# A nanobody against a DUF1905 protein

Aromatic rings and other nonpolar side chains lie close to charged and polar groups at this site on a DUF1905 domain-containing protein from Actinomycetota. A binder has to cover the former without burying the latter unpartnered. Every structure here is computed, and each effect on binding comes from calculation rather than experiment.

Target sequence: MVTKFKGVMIEWRGPSPFYFVPIPEGPSKKIKAMAAQLSYGWGVIPVLGKIGKTDFSTALIPKDGLYYLPIKNAVRFAEKLEVGSEVSVSISVGS

Starting nanobody: QVQLVESGGGLVQPGRSLRLSCAASGYPFILSLMAWYRQAPGKQRELVASILGDDDLYYADSVKGRFTISRDNGKNTVYLQMNSLKPEDTAVYYCNVVLLDYWGQGTQVTVSS

The predicted pose of the binder on its target:
């Protein structure tokens, strides 16, 4: 399954910062439905993603009824992403 | 709900190795963003290593080439292999589920002659 969406990158601040894009409710529900049909017994969903020209692999993290897409530093720097900016994302589940 | 239990700490001589384990229960955190932090006396807690997915690894400069973070999906366990230990590595080591802000109680590592 391939899902495209726009989301706003946020900073999660623990003792050190990590960066995420919360996936909007619509796409999050589609992903949850597909996860329930797969043999994953887990809340975390492995994905392949693309932002701009940069391909990456990561895993979606369920939180507060949505999925959160972690943004690696390499992706953030390559695509010059900033906290609060909207990003267009393409992900594929089941790879 | 989520419980994280660190183990594998101890007292070792410089140059030796330890493997820390972080076992989790109460949440399916396989493939989550997991991190190891450490805190030495009188210092702030610092990020040591993190792992997300198969290949999203980070290491602090002070541990690159000596420490390896890994996980065992079947055991809900994240590991920190610590080789070539130095006295500067002496600290309480904590594991953490990033974003969800769950922490273990920590395990003491002491590197001393």
């Amino acid at each position: 399954m391939v899902t495209k969406f726009k989301g706003v990158m946020i900073e999660w601040r623990g003792p050190s910062p990590f960066y995420f894009v919360p996936i909007p409710e619509g796409p999050s529900k589609k992903i949850k439905a597909m996860a329930a049909q797969l043999s994953y017994g887990w809340g975390v969903i492995p994905v392949l993603g693309k932002i701009g020209k940069t391909d990456f692999s990561t895993a979606l993290i369920p939180k507060d009824g949505l999925y959160y897409l972690p943004i690696k530093n390499a992706v953030r720097f390559a695509e010059k992403l900033e906290v609060g900016s909207e990003v267009s994302v393409s992900i594929s589940v089941g790879s | 709900q989520v419980q994280l239990v660190e183990s594998g700490g101890g007292l070792v001589q410089p140059g030796r190795s330890l493997r820390l384990s972080c076992a989790a229960s109460g949440y399916p955190f396989i493939l989550s963003l997991m991190a190891w932090y450490r805190q030495a006396p009188g210092k702030q807690r610092e990020l040591v290593a993190s792992i997300l997915g198969d290949d999203d690894l980070y290491y602090a400069d002070s541990v690159k080439g000596r420490f390896t973070i890994s996980r065992d999906n079947g055991k809900n366990t994240v590991y920190l292999q610590m080789n070539s230990l130095k006295p500067e590595d002496t600290a309480v080591y904590y594991c953490n589920v990033v974003l969800l802000d769950y922490w273990g109680q920590g395990t003491q590592v002491t590197v001393s002659s």

Numbering runs sequentially along each chain and follows no antibody scheme. All changes are to the binder, whose binding loops are CDR1, CDR2 and CDR3. Each mutant is made from and compared with the current lead, initially the starting design.

## The binding loops and the target's strands

Ser32 in CDR1 only grazes the target's Val44, and Leu100 in CDR3 its Pro62. Does S32R/L100F do anything to predicted binding?

Not really, it is neutral. Phe100 rests against the target's Ile61 and Lys63, while Arg32 merely brushes Val44 and Ala59. The binder's Leu33 and Leu52 lose contacts, so gains and losses may cancel. Neither change is kept.

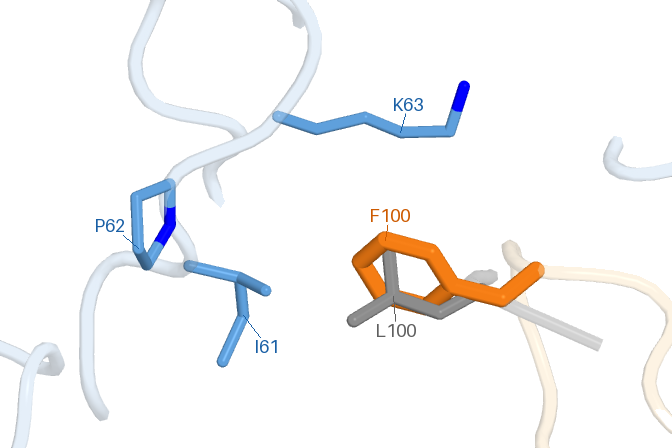
L100F beside the target's Ile61, Pro62 and Lys63, with the old side chain gray, the new one orange and target residues blue. Throughout, dashed lines are the polar contacts of just the one model drawn; some don't hold up in repeat predictions, and the text doesn't count them.

Asp56 in CDR2 lies against the target's Lys72. Is binding predicted to be tighter or looser after D56Y?

Much looser, and the mutant has no reliable placement on the target. A large neutral ring probably makes a poor substitute for a small carboxylate beside a positively charged lysine.

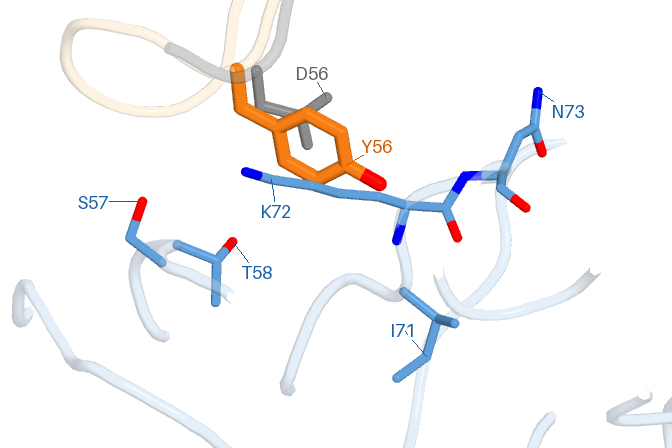
D56Y laid onto the earlier pose, near the target's Ile71, Lys72 and Asn73.

Leu52 in CDR2 leans on the target's Pro70, while Ser32 skims its Val44. Does S32V/L52F leave modelled binding intact?

Yes, essentially untouched. Phe52 spans the target's Pro70 and Lys72, and the binder's Leu31 gains hydrogen bonds to target Thr58 and Ala59. Yet Val32 makes only faint contact, and binder Leu33 leaves target Phe20, possibly offsetting the gains. The current lead stays.

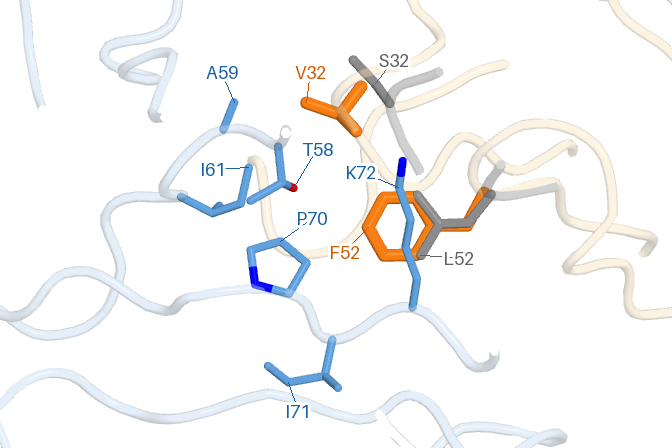
L52F and S32V near the target's Ala59, Ile61, Pro70 and Lys72, with the old binder laid onto the new pose.

Asp56 sits against the target's Lys72, and Asn96 in CDR3 has no steady partner. Is D56S/N96Q expected to retain less affinity than the current lead?

Yes, far less, and its position on the target is uncertain. Serine is small, so losing the negative charge is a likelier explanation than crowding, though N96Q may also contribute.

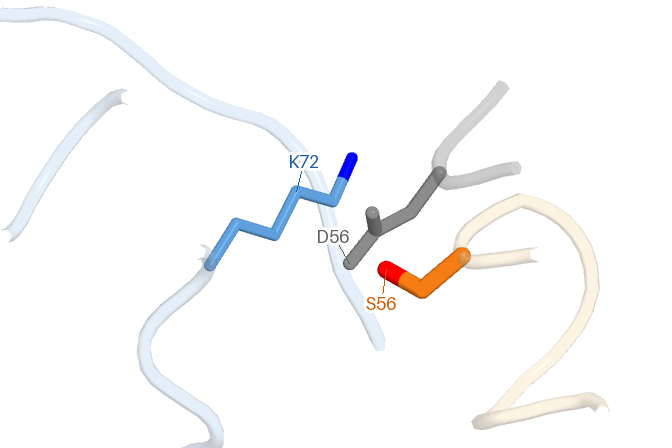
D56S beside the target's Lys72.

Leu33 in CDR1 nestles against the target's Phe18 and Phe20. How is L33R predicted to fare against the current lead?

It fares worse, with no dependable binding arrangement. Arginine would bring a charge to nonpolar rings, and shedding its surrounding water there is probably costly.

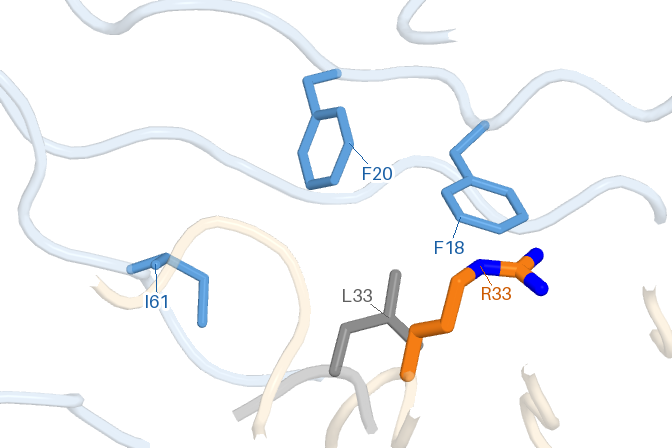
L33R beside the target's Phe18, Phe20 and Ile61.

Leu99 in CDR3 sits among the target's Trp12, Phe20, Ile61, Lys63 and Tyr68, and Asp56 meets its Lys72. Does D56Y/L99I weaken the computed interaction?

Yes, greatly, and no clear pose emerges. D56Y alone already brings a large predicted loss, so this mutant says little about whether isoleucine suits position 99.

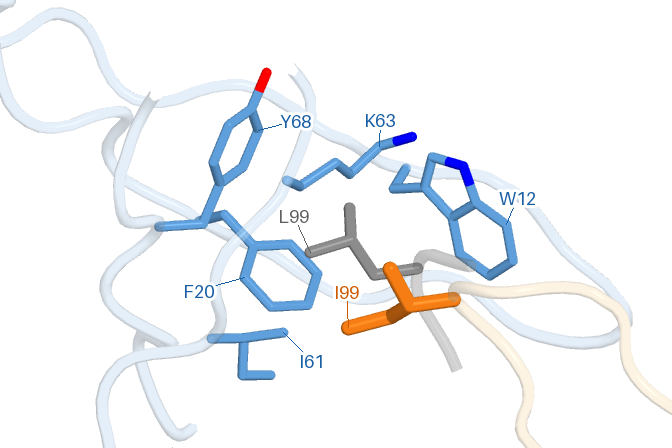
L99I among the target's Trp12, Phe20, Ile61, Lys63 and Tyr68.

## Around the target's aromatic residues

Tyr27 in CDR1 makes no lasting contact with the target. Does Y27R do anything to predicted binding?

Yes, it strengthens it, and this mutant becomes the current lead. Arg27 lies against the target's Tyr40. The binder's Leu4 and Val97 also reach target Trp42, and its Leu47 reaches Pro17. Arginine's long chain and flat, charged tip suit aromatic neighbours, which may help seat this edge of the interface.

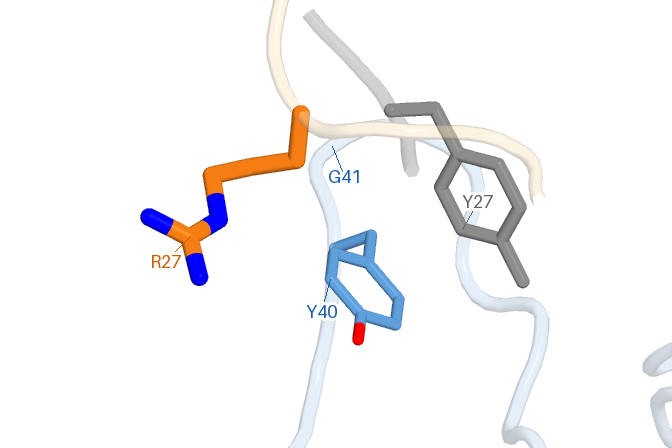
Y27R near the target's Tyr40 and Gly41, with the old binder laid onto the new pose.

Leu33 still rests on the target's Phe18 and Phe20. Is modelled binding tighter or looser after L33F?

Looser. Phe33 keeps both rings and adds the target's Ile61, but the binder's Leu31 loses target Thr58, and its Leu47 and Tyr58 lose target Pro17. The bulkier side chain may prop the surfaces apart.

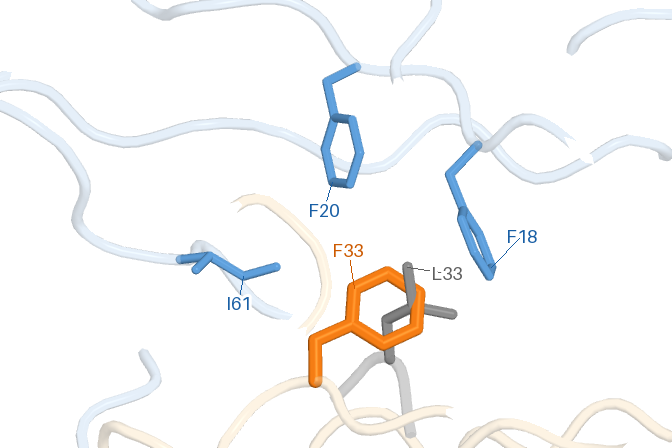
L33F beside the target's Phe18, Phe20 and Ile61.

Ser50 in CDR2 touches the target's Phe18, and Tyr102 in CDR3 its Trp42. Does S50Q/Y102G leave predicted binding intact?

No, it badly impairs it, and the mutant cannot be placed with confidence. Glutamine may crowd the target's Phe18, while glycine removes the ring that met Trp42. Either or both could be responsible.

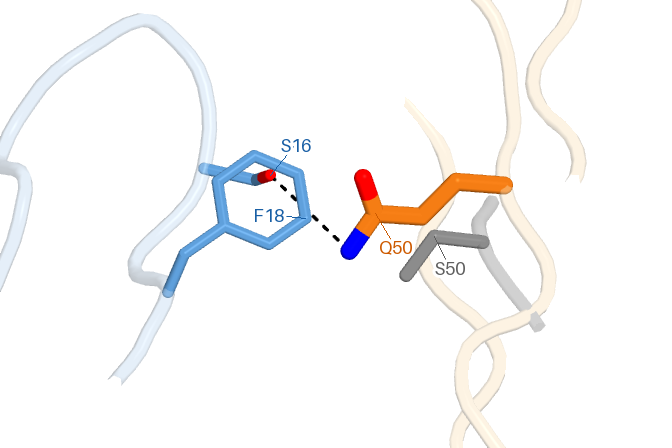
S50Q beside the target's Ser16 and Phe18.

## CDR2 and its neighbours

In the current lead, Leu52 lies across the target's Pro70 and Lys72. Is L52V expected to retain less affinity?

Yes, it retains less. Val52 meets the target's Phe18 instead, and the binder's Ala24 parts from target Trp42. Valine, shorter and branched close to the backbone, probably cannot cover the same surface.

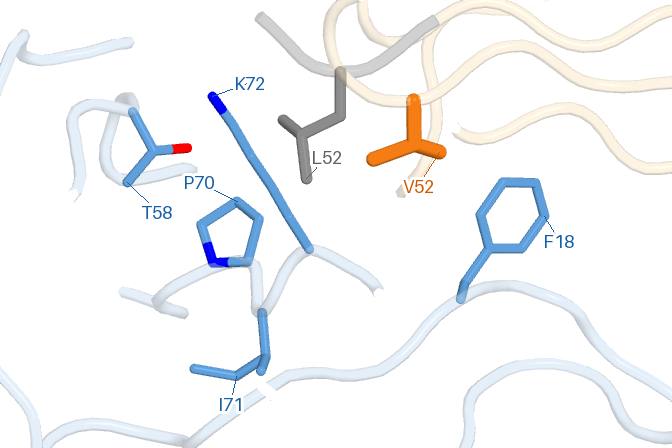
L52V near the target's Phe18, Pro70 and Lys72.

The binder's Tyr58, in CDR2, covers the target's Pro17, and Val98 in CDR3 meets its Trp12 and Phe18. How does Y58L/V98H fare in the prediction?

It fares worse. Both new side chains contact the target's Phe18, giving up Pro17 and Trp12, and the binder's Leu33 moves from target Phe18 and Phe20 to Val44. The nonpolar cluster seems to be disturbed, although neither change can be singled out.

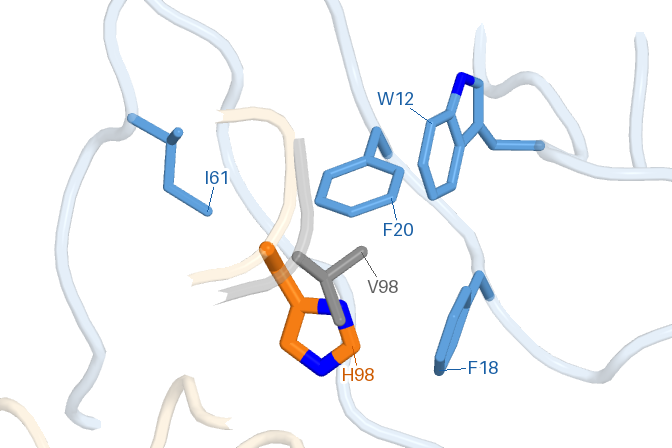
V98H near the target's Trp12, Phe18, Phe20 and Ile61.

With Leu52 bridging the target's Pro70 and Lys72, does L52I weaken the modelled interaction?

Yes, it does. Ile52 only skims the target's Lys72, the binder's Asp56 loses a hydrogen bond to target Asn73, and Ala24 again leaves target Trp42. Isoleucine matches leucine in size, so shape is the likely issue. Like valine, it branches next to the backbone, whereas leucine and the apparently tolerated phenylalanine branch farther out.

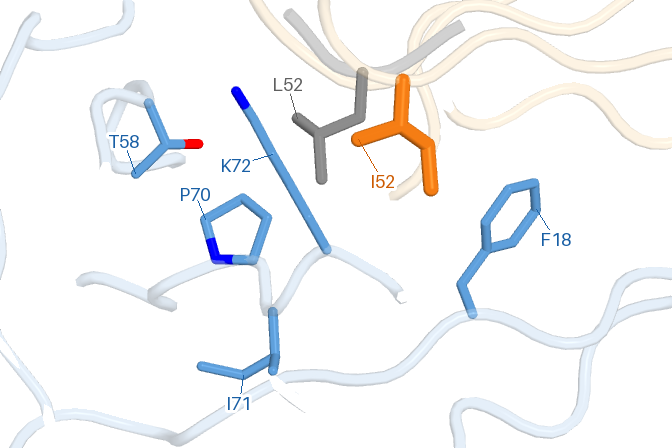
L52I near the target's Phe18, Pro70 and Lys72.

Asp55 in CDR2 forms a salt bridge with the target's Lys72 in the starting design but only brushes it in the current lead. Does D55W do anything to computed binding?

Yes, it weakens it sharply, leaving no trustworthy pose. So light a contact hardly explains the loss. Charges attract at a distance, however, and a bulky tryptophan might also distort the loop.

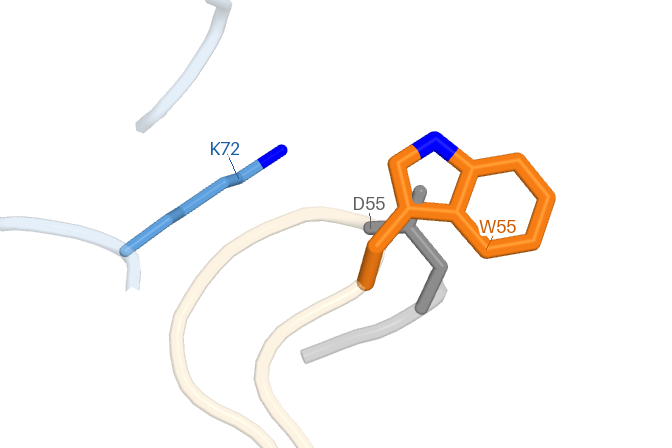
D55W laid onto the earlier pose, beside the target's Lys72.

## Where CDR1 and CDR2 meet the target

In CDR1, Phe29 grazes the target's Trp42 and Ser32 its Ala59. Is binding predicted to be tighter or looser after F29Y/S32F?

Much tighter, and this mutant becomes the current lead. Tyr29 settles on the target's Val44 and Pro46, and Phe32 on its Thr58 and Ala59. The binder's Val2, Leu4 and Ala24 release target Trp42. Broad ring contacts replace glancing ones, plausibly outweighing that loss, but the credit belongs to the pair.

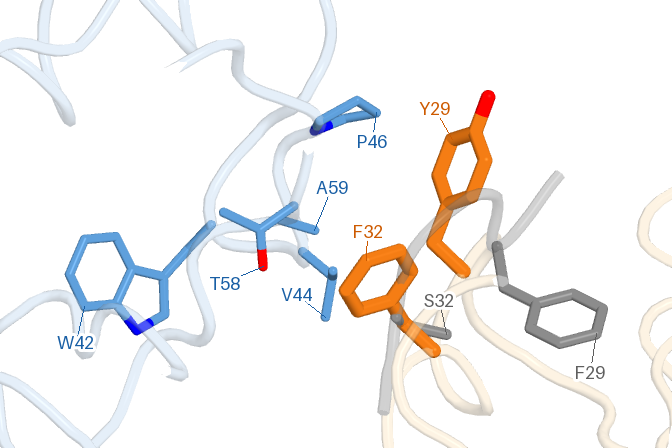
S32F and F29Y near the target's Trp42, Val44, Pro46, Thr58 and Ala59.

Leu33 now touches the target's Phe18, Phe20 and Ile61, and Ser50 also meets Phe18. Does L33Y/S50T leave modelled binding intact?

No, it impairs it severely. Both positions keep their partners and Tyr33 adds the target's Pro70, so the contacts alone do not explain the result. Crowding around Phe18 would fit the earlier L33F outcome, but the threonine may share the blame.

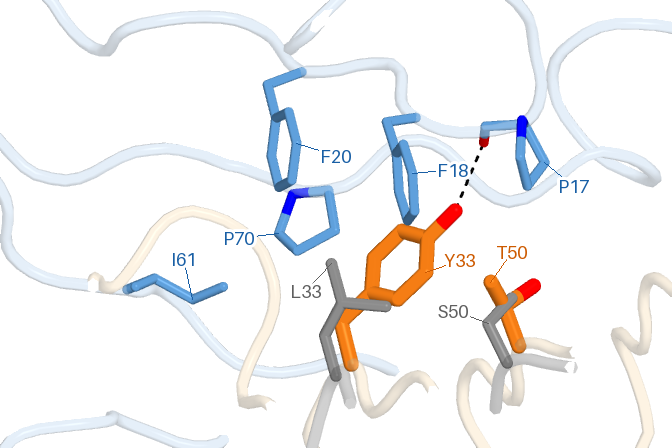
L33Y and S50T near the target's Pro17, Phe18, Phe20, Ile61 and Pro70.

In the current lead, Arg27 hydrogen-bonds to the backbone of the target's Trp42. Is R27L expected to retain less affinity?

Yes, far less. Leu27 finds no steady partner, just as the original tyrosine found none. This position appears to need arginine's combination of reach and a charged, hydrogen-bonding tip.

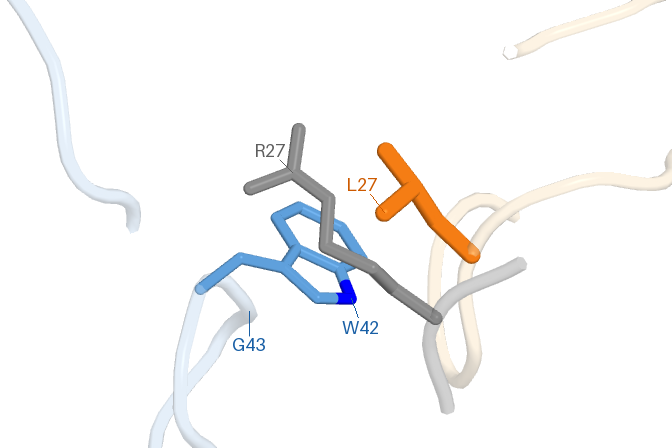
R27L near the target's Trp42 and Gly43.

Tyr29 covers the target's Val44 and Pro46, and Phe32 its Thr58 and Ala59. How is Y29S/F32P predicted to fare against the current lead?

It fares worse. Ser29 makes only light contacts, while Pro32 turns to the target's Trp42, Val44 and Ile61. The binder's Val2, Leu4 and Ala24 return to target Trp42, apparently without making up for the missing rings. Proline may also reshape the loop.

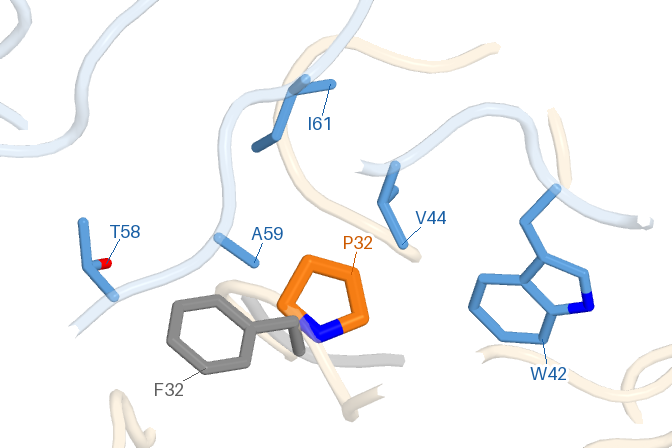
F32P near the target's Trp42, Val44, Thr58, Ala59 and Ile61.

Asp56 lies against the target's Lys72 and Asn73 and hydrogen-bonds to the Asn73 backbone. Does D56H weaken the computed interaction?

Yes, by a wide margin, and the pose becomes uncertain. Histidine can form hydrogen bonds, but like tyrosine and serine it lacks the negative charge that this spot seems to favor.

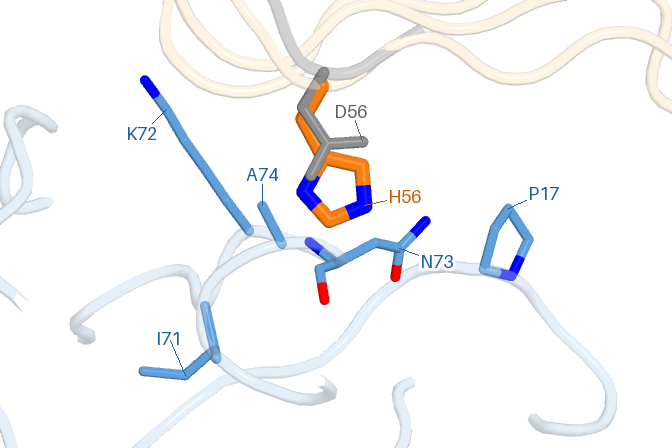
D56H laid onto the earlier pose, near the target's Lys72, Asn73 and Ala74.

Leu33 sits against the target's Phe18, Phe20 and Ile61. Does L33N do anything to predicted binding?

Yes, it weakens it greatly. Asn33 leaves both rings and only brushes the target's Thr58, Ala59, Ile61 and Pro70. Asparagine resembles leucine in outline, so its polar amide is the probable mismatch.

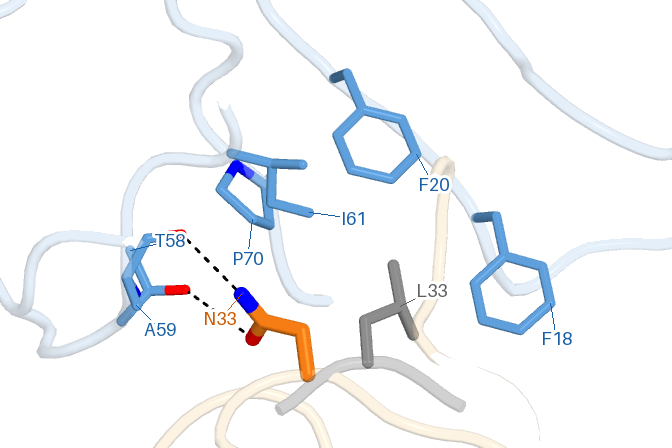
L33N near the target's Phe18, Phe20, Thr58, Ala59, Ile61 and Pro70.

## The whole interface

The best design carries Y27R/F29Y/S32F. It is predicted to bind far better than the starting nanobody, with moderate confidence in the modelled interface.

Final sequence: QVQLVESGGGLVQPGRSLRLSCAASGRPYILFLMAWYRQAPGKQRELVASILGDDDLYYADSVKGRFTISRDNGKNTVYLQMNSLKPEDTAVYYCNVVLLDYWGQGTQVTVSS

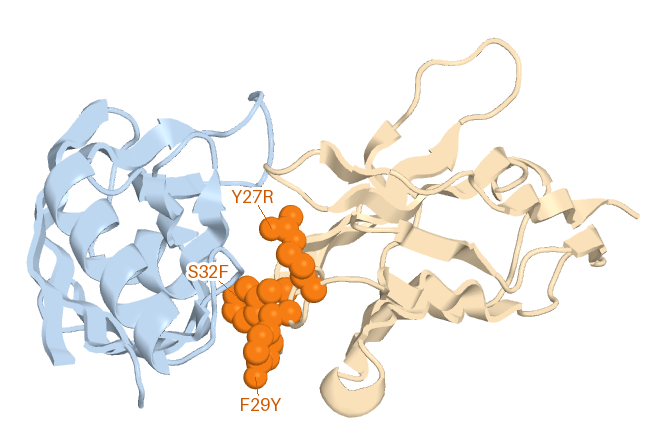
The final complex, with the target pale blue, the binder pale orange and the side chains that differ from the start as orange spheres.

What does this target want from a binder?

The predictions favor a closely fitted nonpolar centre. Leucine at binder position 33 suits the target's Phe18, Phe20 and Ile61, with Leu47, a small Ser50 and Val98 also surrounding target Phe18. The binder's Leu99 sits among target Trp12, Phe20, Ile61, Lys63 and Tyr68, and its Tyr58 covers target Pro17. Apart from position 33, none of these is tested alone.

In CDR1, the predictions favor arginine at 27, reaching the backbone of target Trp42, and the aromatic pair Tyr29 and Phe32 over target Val44, Pro46, Thr58 and Ala59. In CDR2, they favor leucine at 52, across target Pro70 and Lys72, and aspartates at 55 and 56. In the final model, Asp55 forms a salt bridge with target Lys72 and Asp56 hydrogen-bonds to the backbone of target Asn73. The binder's Asp101, never varied, pairs with target Arg13.

The predictions argue against polar, charged or aromatic replacements at 33, branching next to the backbone at 52, and giving up Arg27, the CDR1 aromatic pair or either of those CDR2 aspartates. A larger side chain that touches more of the target is no assurance of better modelled binding.